# Reading a nanobody interface on an archaeal Lrp/AsnC regulator

The nanobody studied here covers a surface of an archaeal Lrp/AsnC family transcriptional regulator where a helical stretch lies beside a beta strand and nearby loops. The patch mixes hydrophobic side chains, charged groups and exposed backbone.

Target sequence: MGQVFGGFITAVIGLKVDTGHIDNIARLLRESPNVEDLFLVTGDLDLILKVKFLNYKDLKEFILEKVGKLEGIQDTSTMIVVAPYKERGVMLSEK

Starting nanobody sequence: EVQLVESGGGLVQPGGSLRLSCAASGFFFSISAMSWVRQAPGKGLEWIGRINFLGRISYNPSLKSLVTISRDNSKNTLYLQMNSLRAEDTATYYCARSLSVRPGDLQGLDIWGQGTTVTVSS

Modelled complex:
Amino acid sequence: MGQVFGGFITAVIGLKVDTGHIDNIARLLRESPNVEDLFLVTGDLDLILKVKFLNYKDLKEFILEKVGKLEGIQDTSTMIVVAPYKERGVMLSEK
Amino acid sequence: EVQLVESGGGLVQPGGSLRLSCAASGFFFSISAMSWVRQAPGKGLEWIGRINFLGRISYNPSLKSLVTISRDNSKNTLYLQMNSLRAEDTATYYCARSLSVRPGDLQGLDIWGQGTTVTVSS
């Protein structure tokens, strides 16, 4: 019996970062196995990442202890994915 | 299940001080940005300030001298200390969770408390 496929917690995290720290922050975060996608974006945020964790404790620890400890982080905005309808071009939910 | 409950409102004389509390449950408070907002009778919503997950605070400049926002992550509680209160500070005071990184973005507040009423009167 493997893990239930929908048992992951998926979150979309927006980061506001200091000018000049974007590339270093992206380099460090893209190496995390829990980060599935990482984008430099336009608008009020600088980076957007999609992450997957098995539980909320690990997600909270990632945000507080990994992201929050990076030099140049000003703020985050975290949205928990309630239902993944389509990911990486693959339909996941029927409705 | 997700709840924000404000407390500490009441009647206070002009020049007085009051500390409001906002108890959070049903979400991970420690990673959330939180805001205080108020609404005077017959008026629109007025943003007071926002504190992010790192403890950095942005205040409405017109209220900055009146208020201090703090948080206690071990108690899942947000605070608003108000000093030198005036009659125009009479309002219902709300706490809310902020999803937006823009200070003062009322549309980015997704979870609201029921509010606690502060009346400043002699």
């Amino acid at each position: 019996m493997g893990q239930v496929f929908g048992g992951f917690i998926t979150a979309v995290i927006g980061l506001k970062v200091d000018t000049g720290h974007i590339d270093n922050i992206a380099r460090l975060l893209r190496e995390s196995p829990n980060v599935e996608d990482l984008f430099l974006v336009t608008g009020d945020l600088d980076l957007i990442l999609k992450v997957k964790f098995l539980n909320y404790k690990d997600l909270k620890e990632f945000i507080l202890e990994k992201v929050g400890k990076l030099e140049g982080i000003q703020d985050t905005s975290t949205m928990i994915v309630v239902a993944p309808y389509k990911e990486r071009g693959v339909m996941l939910s029927e409705k | 299940e997700v709840q924000l409950v404000e407390s500490g409102g009441g009647l206070v004389q002009p020049g007085g001080s009051l500390r409001l509390s906002c108890a959070a449950s049903g979400f991970f408070f420690s990673i959330s940005a939180m805001s205080w907002v108020r609404q005077a009778p017959g008026k629109g919503l007025e943003w007071i300030g926002r504190i992010n997950f790192l403890g950095r605070i942005s205040y409405n400049p017109s209220l900055k001298s009146l208020v201090t926002i703090s948080r206690d992550n071990s108690k899942n509680t947000l605070y608003l200390q108000m000093n030198s209160l005036r009659a125009e500070d009479t309002a219902t005071y709300y706490c809310a969770r902020s999803l937006s990184v823009r200070p003062g973005d009322l549309q980015g507040l997704d979870i609201w408390g029921q509010g606690t009423t502060v009346t400043v009167s002699s």

Residues are numbered sequentially along each chain, without an antibody numbering scheme. All complexes are computer models, and every binding outcome is predicted from them rather than measured. Each step mutates the reference, meaning the best design so far, and is compared with it. The starting nanobody is the first reference.

## Step 1: V101K

What happens when lysine replaces Val101 in the binder's CDR3?

Result: V101K is predicted to impair binding severely, so the reference stands. Valine rests against target Asp44, Leu45 and Asp75, whereas the variant cannot be placed reliably. Although the aspartates might seem to invite a positive charge, the site probably suits a compact, nonpolar side chain.

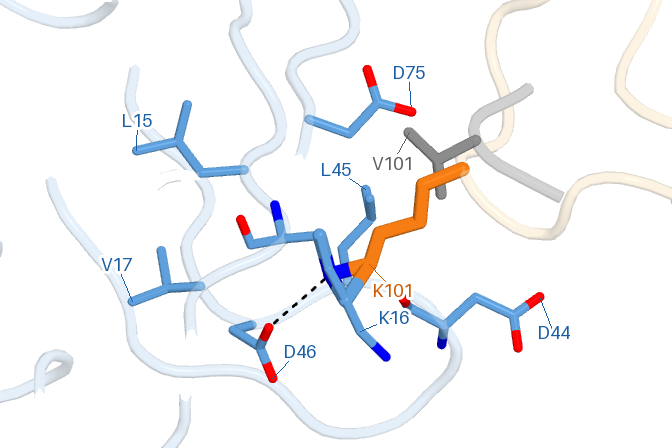
V101K is shown with the old side chain in gray, the new one in orange and target residues, including Asp44, Leu45 and Asp75, in blue. Each close-up shows one of several predicted models, with close polar atoms joined by dashes; the description keeps to bonds found in a majority of the models.

## Step 2: I31H

How does histidine fare in place of Ile31 in the binder's CDR1?

Result: The mutation is predicted to impair binding greatly and is dropped. Isoleucine nestles against Lys60, Ile63 and Leu64 on the target helix. No dependable complex emerges with histidine, whose flat, polar ring is likely a poor match for this largely hydrophobic patch.

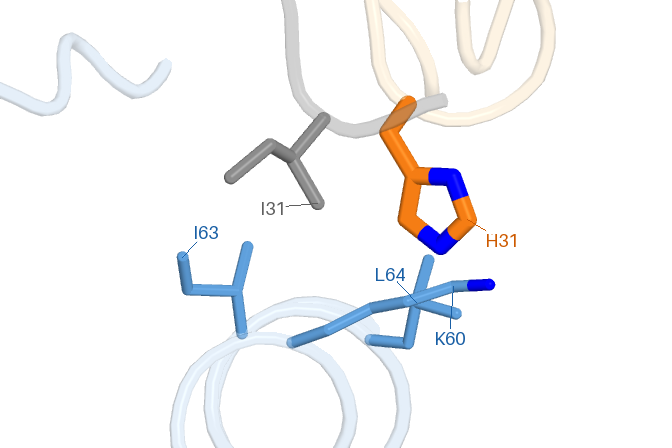
I31H is shown beside target Lys60, Ile63 and Leu64.

## Step 3: R56N

What follows from exchanging the binder's CDR2 residue Arg56 for asparagine?

Result: This exchange is predicted to impair binding, and Arg56 stays. Arginine lies along target Gln74 and hydrogen-bonds to its backbone. Asparagine can also donate hydrogen bonds but may be too short to reach, though the variant's contacts are uncertain.

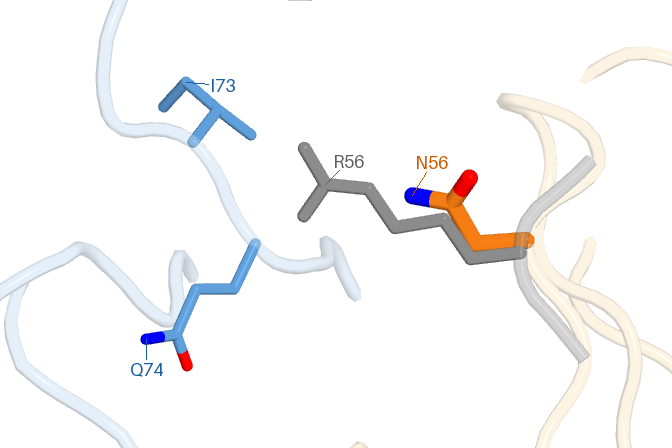
R56N appears with target Ile73 and Gln74.

## Step 4: I31Q + V101F

How does the binder respond to glutamine at position 31 in CDR1 together with phenylalanine at 101 in CDR3?

Result: The pair is predicted to impair binding severely, and neither mutation is kept. In the reference, Ile31 meets target Lys60, Ile63 and Leu64, while Val101 meets target Asp44, Leu45 and Asp75. The variant has no trustworthy placement. Added polarity at 31, added bulk at 101 or both could be responsible.

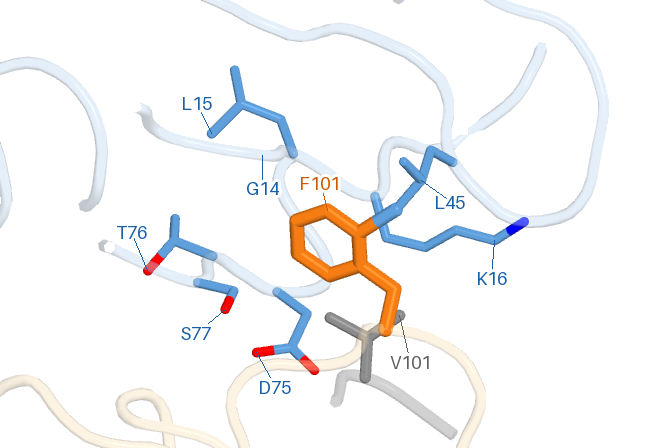
V101F is drawn among target residues including Leu45, Asp75 and Ser77.

## Step 5: R50Y

What does tyrosine do in place of Arg50 in the binder's CDR2?

Result: R50Y is predicted to impair binding, leaving the reference unchanged. Arginine forms a salt bridge with target Asp75. How the variant would sit is unclear, but neutral tyrosine cannot supply that charge pairing, which plausibly explains the loss.

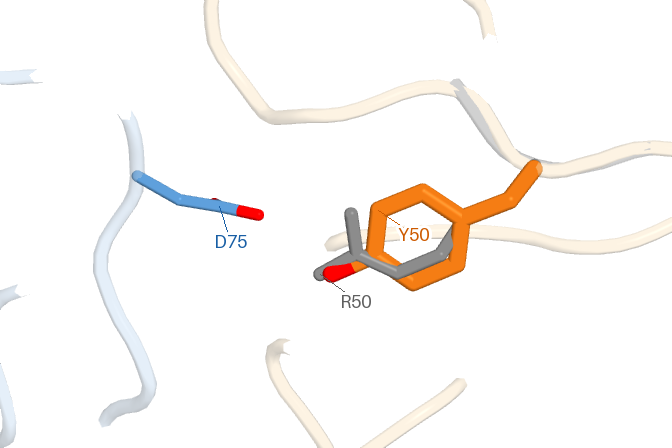
R50Y is shown near target Asp75, with the variant overlaid on the reference pose.

## Step 6: F28Y + L99Y

What is the effect of tyrosines at binder positions 28 in CDR1 and 99 in CDR3?

Result: Together they are predicted to impair binding, so both are set aside. Binder Phe28 touches target Tyr56 and Lys60, and the backbone of binder Leu99 hydrogen-bonds to target Ser77. The variant's model is too uncertain to trace these contacts. Either the extra hydroxyl at 28 or the larger ring at 99 may disturb the fit.

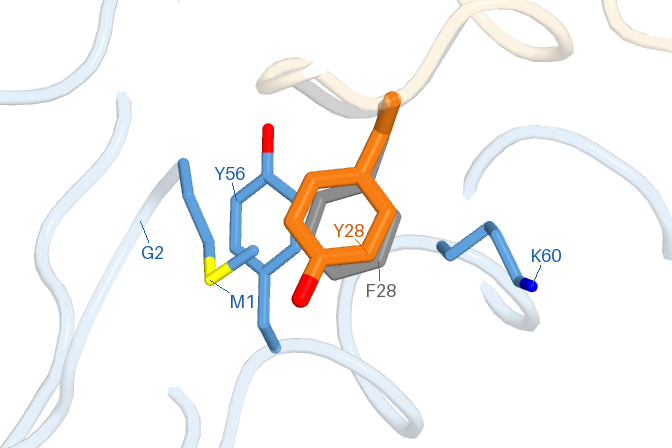
F28Y is pictured with target residues including Tyr56 and Lys60.

## Step 7: F53G

What happens when Phe53 in the binder's CDR2 becomes glycine?

Result: Glycine is predicted to impair binding sharply, and Phe53 is retained. The phenyl ring spans helix and strand, contacting target Ile63, Gly68, Asp75 and Thr76. Without it, no convincing complex forms in the model. Glycine probably leaves a gap and may also loosen the loop.

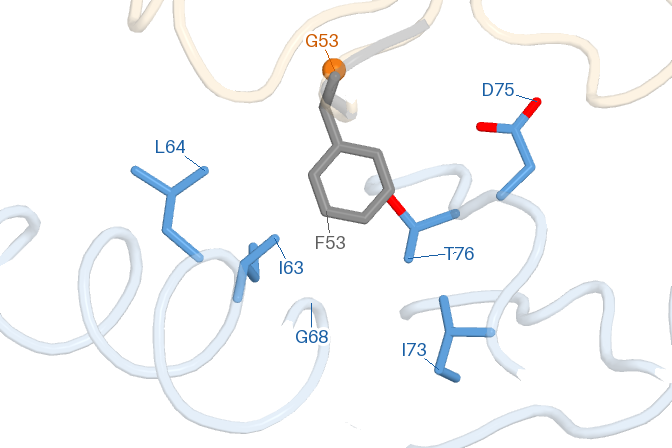
F53G is overlaid on the reference pose, near target residues including Ile63, Gly68, Asp75 and Thr76.

## Step 8: I31L

How does leucine compare with its isomer isoleucine at binder position 31 in CDR1?

Result: The swap is predicted to impair binding and is not adopted. Isoleucine's contacts with target Lys60, Ile63 and Leu64 give way to an uncertain arrangement. Since leucine keeps the size and hydrophobicity but moves the branch point, shape appears to matter here.

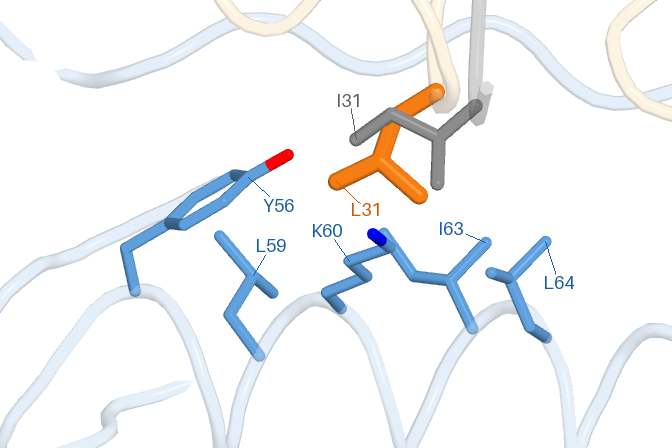
I31L is drawn against target residues including Lys60, Ile63 and Leu64.

## Step 9: R56Y

What comes of putting tyrosine in place of the binder's Arg56 in CDR2?

Result: Tyrosine is predicted to impair binding, so arginine remains. The reference has a hydrogen bond from this side chain to the backbone of target Gln74, while the variant has no well-defined position. With asparagine also faring worse, arginine's reach or charge seems useful in this reference.

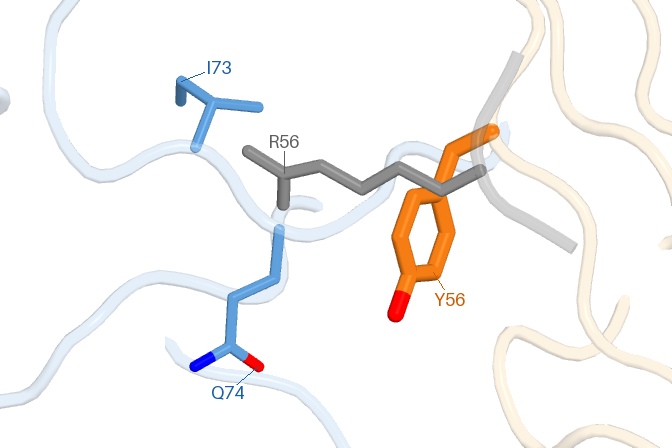
R56Y is shown next to target Ile73 and Gln74.

## Step 10: S30E

What changes when glutamate replaces Ser30 in the binder's CDR1?

Result: S30E is predicted to improve binding, and this variant becomes the reference. Serine only grazes target Lys60 and Leu64. The longer glutamate lies against target Lys60, forms a salt bridge with it and hydrogen-bonds to target Tyr56. The gain likely comes from bringing a negative charge within reach of the lysine.

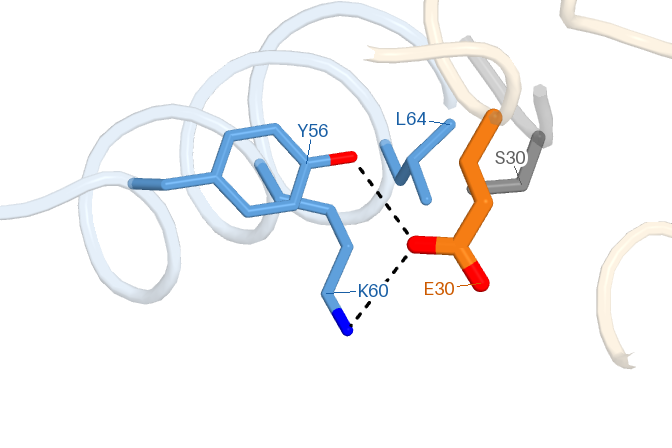
S30E appears with target Tyr56, Lys60 and Leu64.

## Step 11: N52F

How does phenylalanine fare in place of Asn52 in the binder's CDR2?

Result: It is predicted to impair binding greatly, and Asn52 is kept. Asparagine hydrogen-bonds to the backbone of target Gln74 and sits against target Asp75. The variant cannot be positioned with confidence. A phenyl ring has no equivalent hydrogen-bonding group and may crowd the strand.

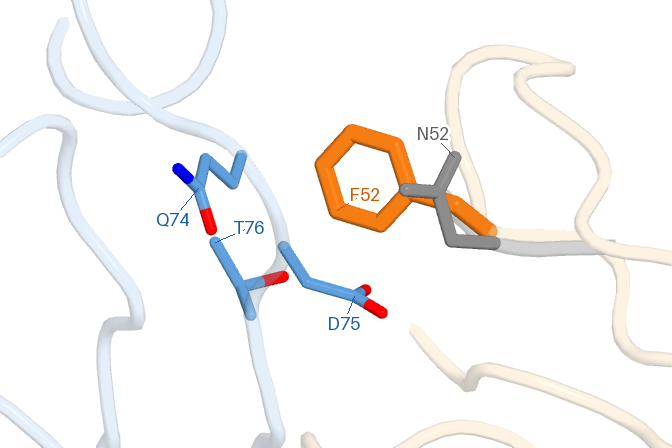
N52F is drawn beside target Gln74, Asp75 and Thr76.

## Step 12: R50E

What follows from reversing the charge at binder position 50 in CDR2, from arginine to glutamate?

Result: The reversal is predicted to impair binding severely and is discarded. Arginine's salt bridge to target Asp75 is no longer possible, and no reliable arrangement takes its place. Repulsion between acidic groups would explain why glutamate costs more than neutral tyrosine does in step 5.

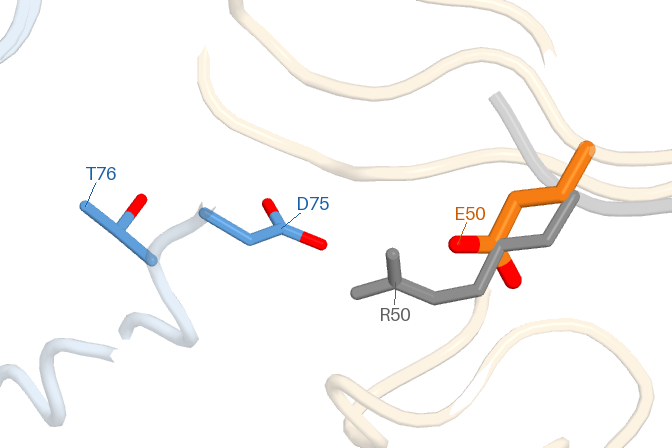
R50E is shown with target Asp75 and Thr76.

## Step 13: F28L

What does leucine do in place of Phe28 in the binder's CDR1?

Result: Leucine is predicted to improve binding and joins Glu30 in the reference. Going into this step, Phe28 contacts target Tyr56 and Ile80, whereas leucine keeps only the contact with Tyr56. The contacts alone do not explain the gain, although a smaller, nonaromatic side chain may settle more easily.

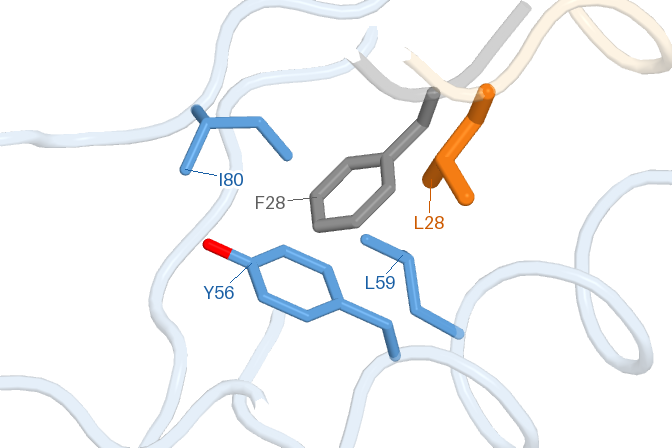
F28L is pictured near target Tyr56, Leu59 and Ile80.

## Step 14: L28M + S32Y

How does the binder respond to methionine at 28 and tyrosine at 32, both in CDR1?

Result: The combination is predicted to improve binding, so both mutations enter the reference. Methionine keeps leucine's contact with target Tyr56 and also reaches target Lys60. Binder Ser32 has no consistent partner, but tyrosine leans against target Thr78. Broader packing may account for the gain, which cannot be assigned to either mutation alone.

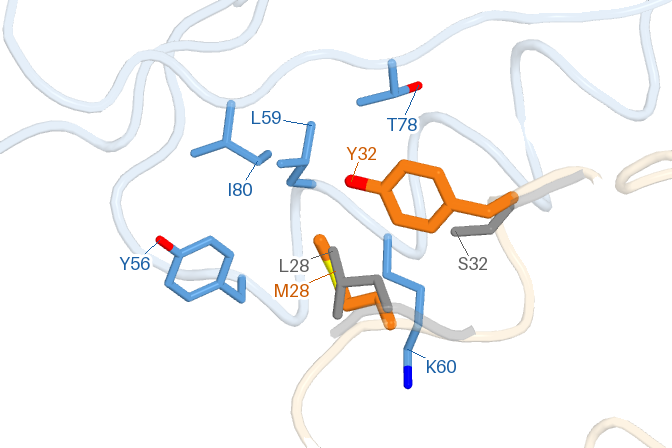
L28M + S32Y is shown with target residues including Tyr56, Lys60 and Thr78.

## Step 15: S58D + L99Q

What is the effect of aspartate at binder position 58 in CDR2 with glutamine at 99 in CDR3?

Result: Binding is predicted to stay about the same, and the reference keeps Ser58 and Leu99. Neither residue at 58 engages the target steadily. Glutamine at 99 preserves the backbone hydrogen bond to target Ser77 and adds a bond to the backbone of target Thr78. That bond may merely repay the cost of taking a polar group out of water.

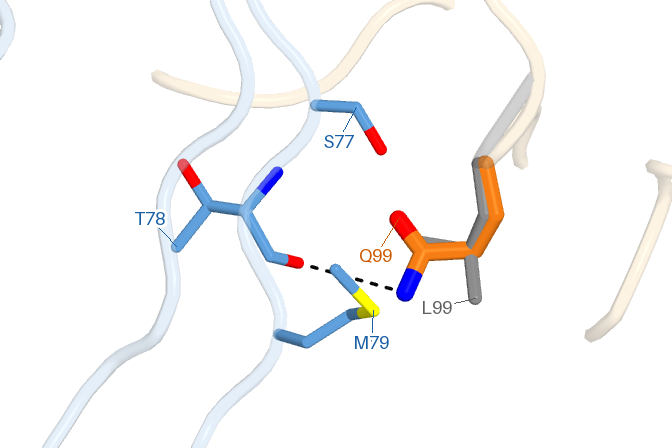
L99Q is drawn along target Ser77, Thr78 and Met79.

## Step 16: I31E

What happens when glutamate replaces the binder's Ile31, next to Glu30 in CDR1?

Result: I31E is predicted to impair binding sharply, so the reference holds. Isoleucine now contacts target Thr78 as well as Lys60, Ile63 and Leu64, while the variant's placement is unresolved. Glutamate suits the neighboring position, but here it would probably bury a charge against hydrophobic side chains.

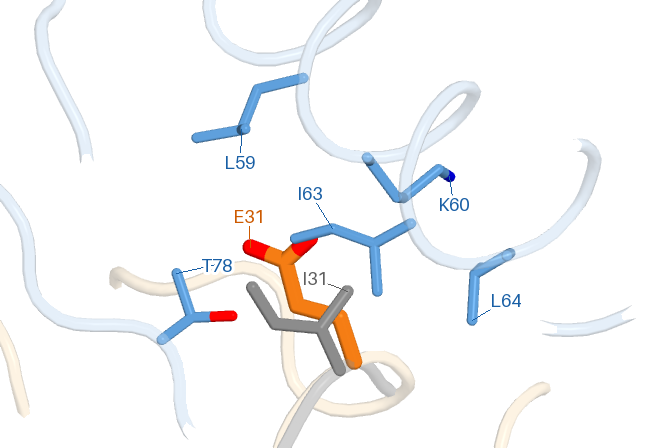
I31E appears among target residues including Lys60, Ile63, Leu64 and Thr78.

## Step 17: I31L

How does leucine at binder position 31 fare now that CDR1 carries Met28, Glu30 and Tyr32?

Result: Once again, leucine is predicted to impair binding, and Ile31 stays. This time the model shows it retaining contact with target Lys60, Ile63 and Leu64 but losing target Thr78. That supports the inference that isoleucine's branching fits this site more closely.

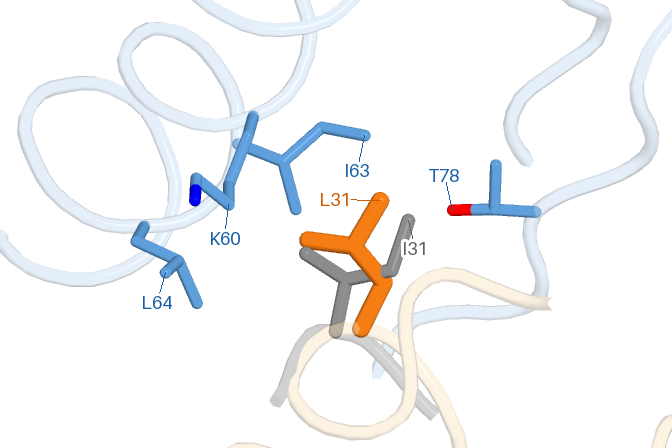
I31L is shown with target Lys60, Ile63, Leu64 and Thr78.

## Step 18: N52D + R56G

What comes of placing aspartate at 52 and glycine at 56 in the binder's CDR2?

Result: These mutations are predicted to impair binding severely, and neither is carried forward. Binder Asn52 now hydrogen-bonds to target Asp75 and the backbone of target Gln74, while binder Arg56 only brushes target Ile73 and Gln74. The variant yields no dependable complex. Aspartate may repel target Asp75 and glycine may make the loop more mobile, but their effects cannot be separated.

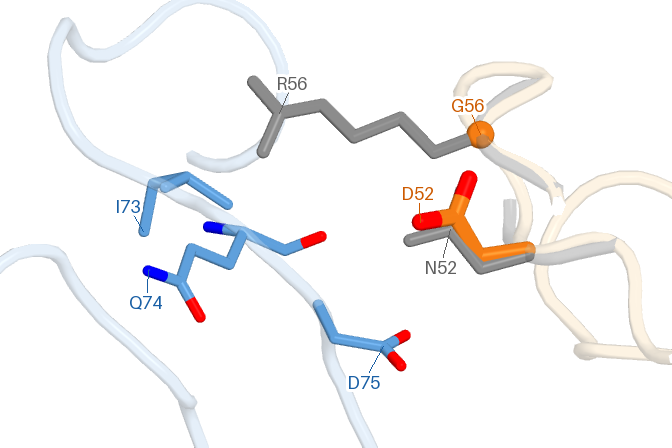
N52D + R56G is overlaid on the reference pose beside target Ile73, Gln74 and Asp75.

## The design carrying F28M + S30E + S32Y

The best design overall is the reference set in step 14. Relative to the start, its mutations are together predicted to improve binding greatly, and its interface is modeled with confidence.

Final nanobody sequence: EVQLVESGGGLVQPGGSLRLSCAASGFMFEIYAMSWVRQAPGKGLEWIGRINFLGRISYNPSLKSLVTISRDNSKNTLYLQMNSLRAEDTATYYCARSLSVRPGDLQGLDIWGQGTTVTVSS

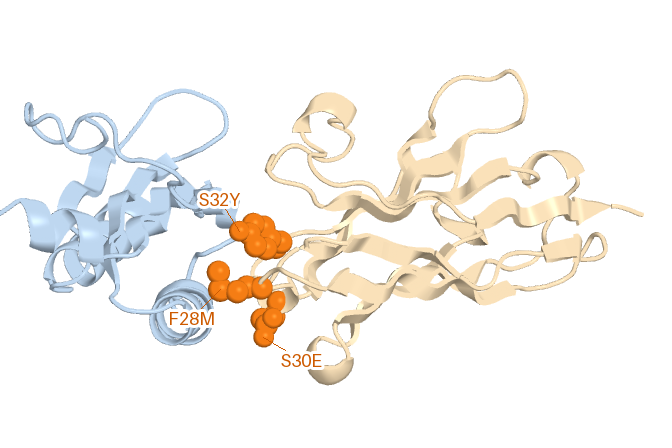
The whole final complex is shown with the target in pale blue, the binder in pale orange and the side chains that differ from the start as orange spheres.

## What this target wants from a binder

Along the target helix, the predictions favor closely fitting hydrophobic side chains: binder Ile31 against target Lys60, Ile63 and Leu64, and binder Phe53 spanning helix and strand. Binder Leu54 adds contact with target Gly68 and Ile73, though it is untested. In CDR1, the models also favor glutamate at 30 to pair with target Lys60, and either leucine at 28 or, better still, methionine at 28 combined with tyrosine at 32.

Along the strand and the adjoining loop, the predictions favor matched polar groups. Binder Arg50 pairs with target Asp75, and binder Asn52 bonds to that aspartate and the backbone of target Gln74. Binder Val101 supplies compact packing, while its untested neighbor Arg102 pairs with target Asp44. Binder position 99 holds target Ser77 through its backbone with either leucine or glutamine. Arginine is the preferred residue among those tried at binder position 56, although its final contacts are slight.

The predictions argue against polar or differently branched residues at binder position 31, loss of the positive charge at 50, a bulky ring at 52, removal of the ring at 53 and lysine at 101. A nearby opposite charge or an extra hydrogen bond does not ensure better predicted binding, because the side chain apparently must also fit the space.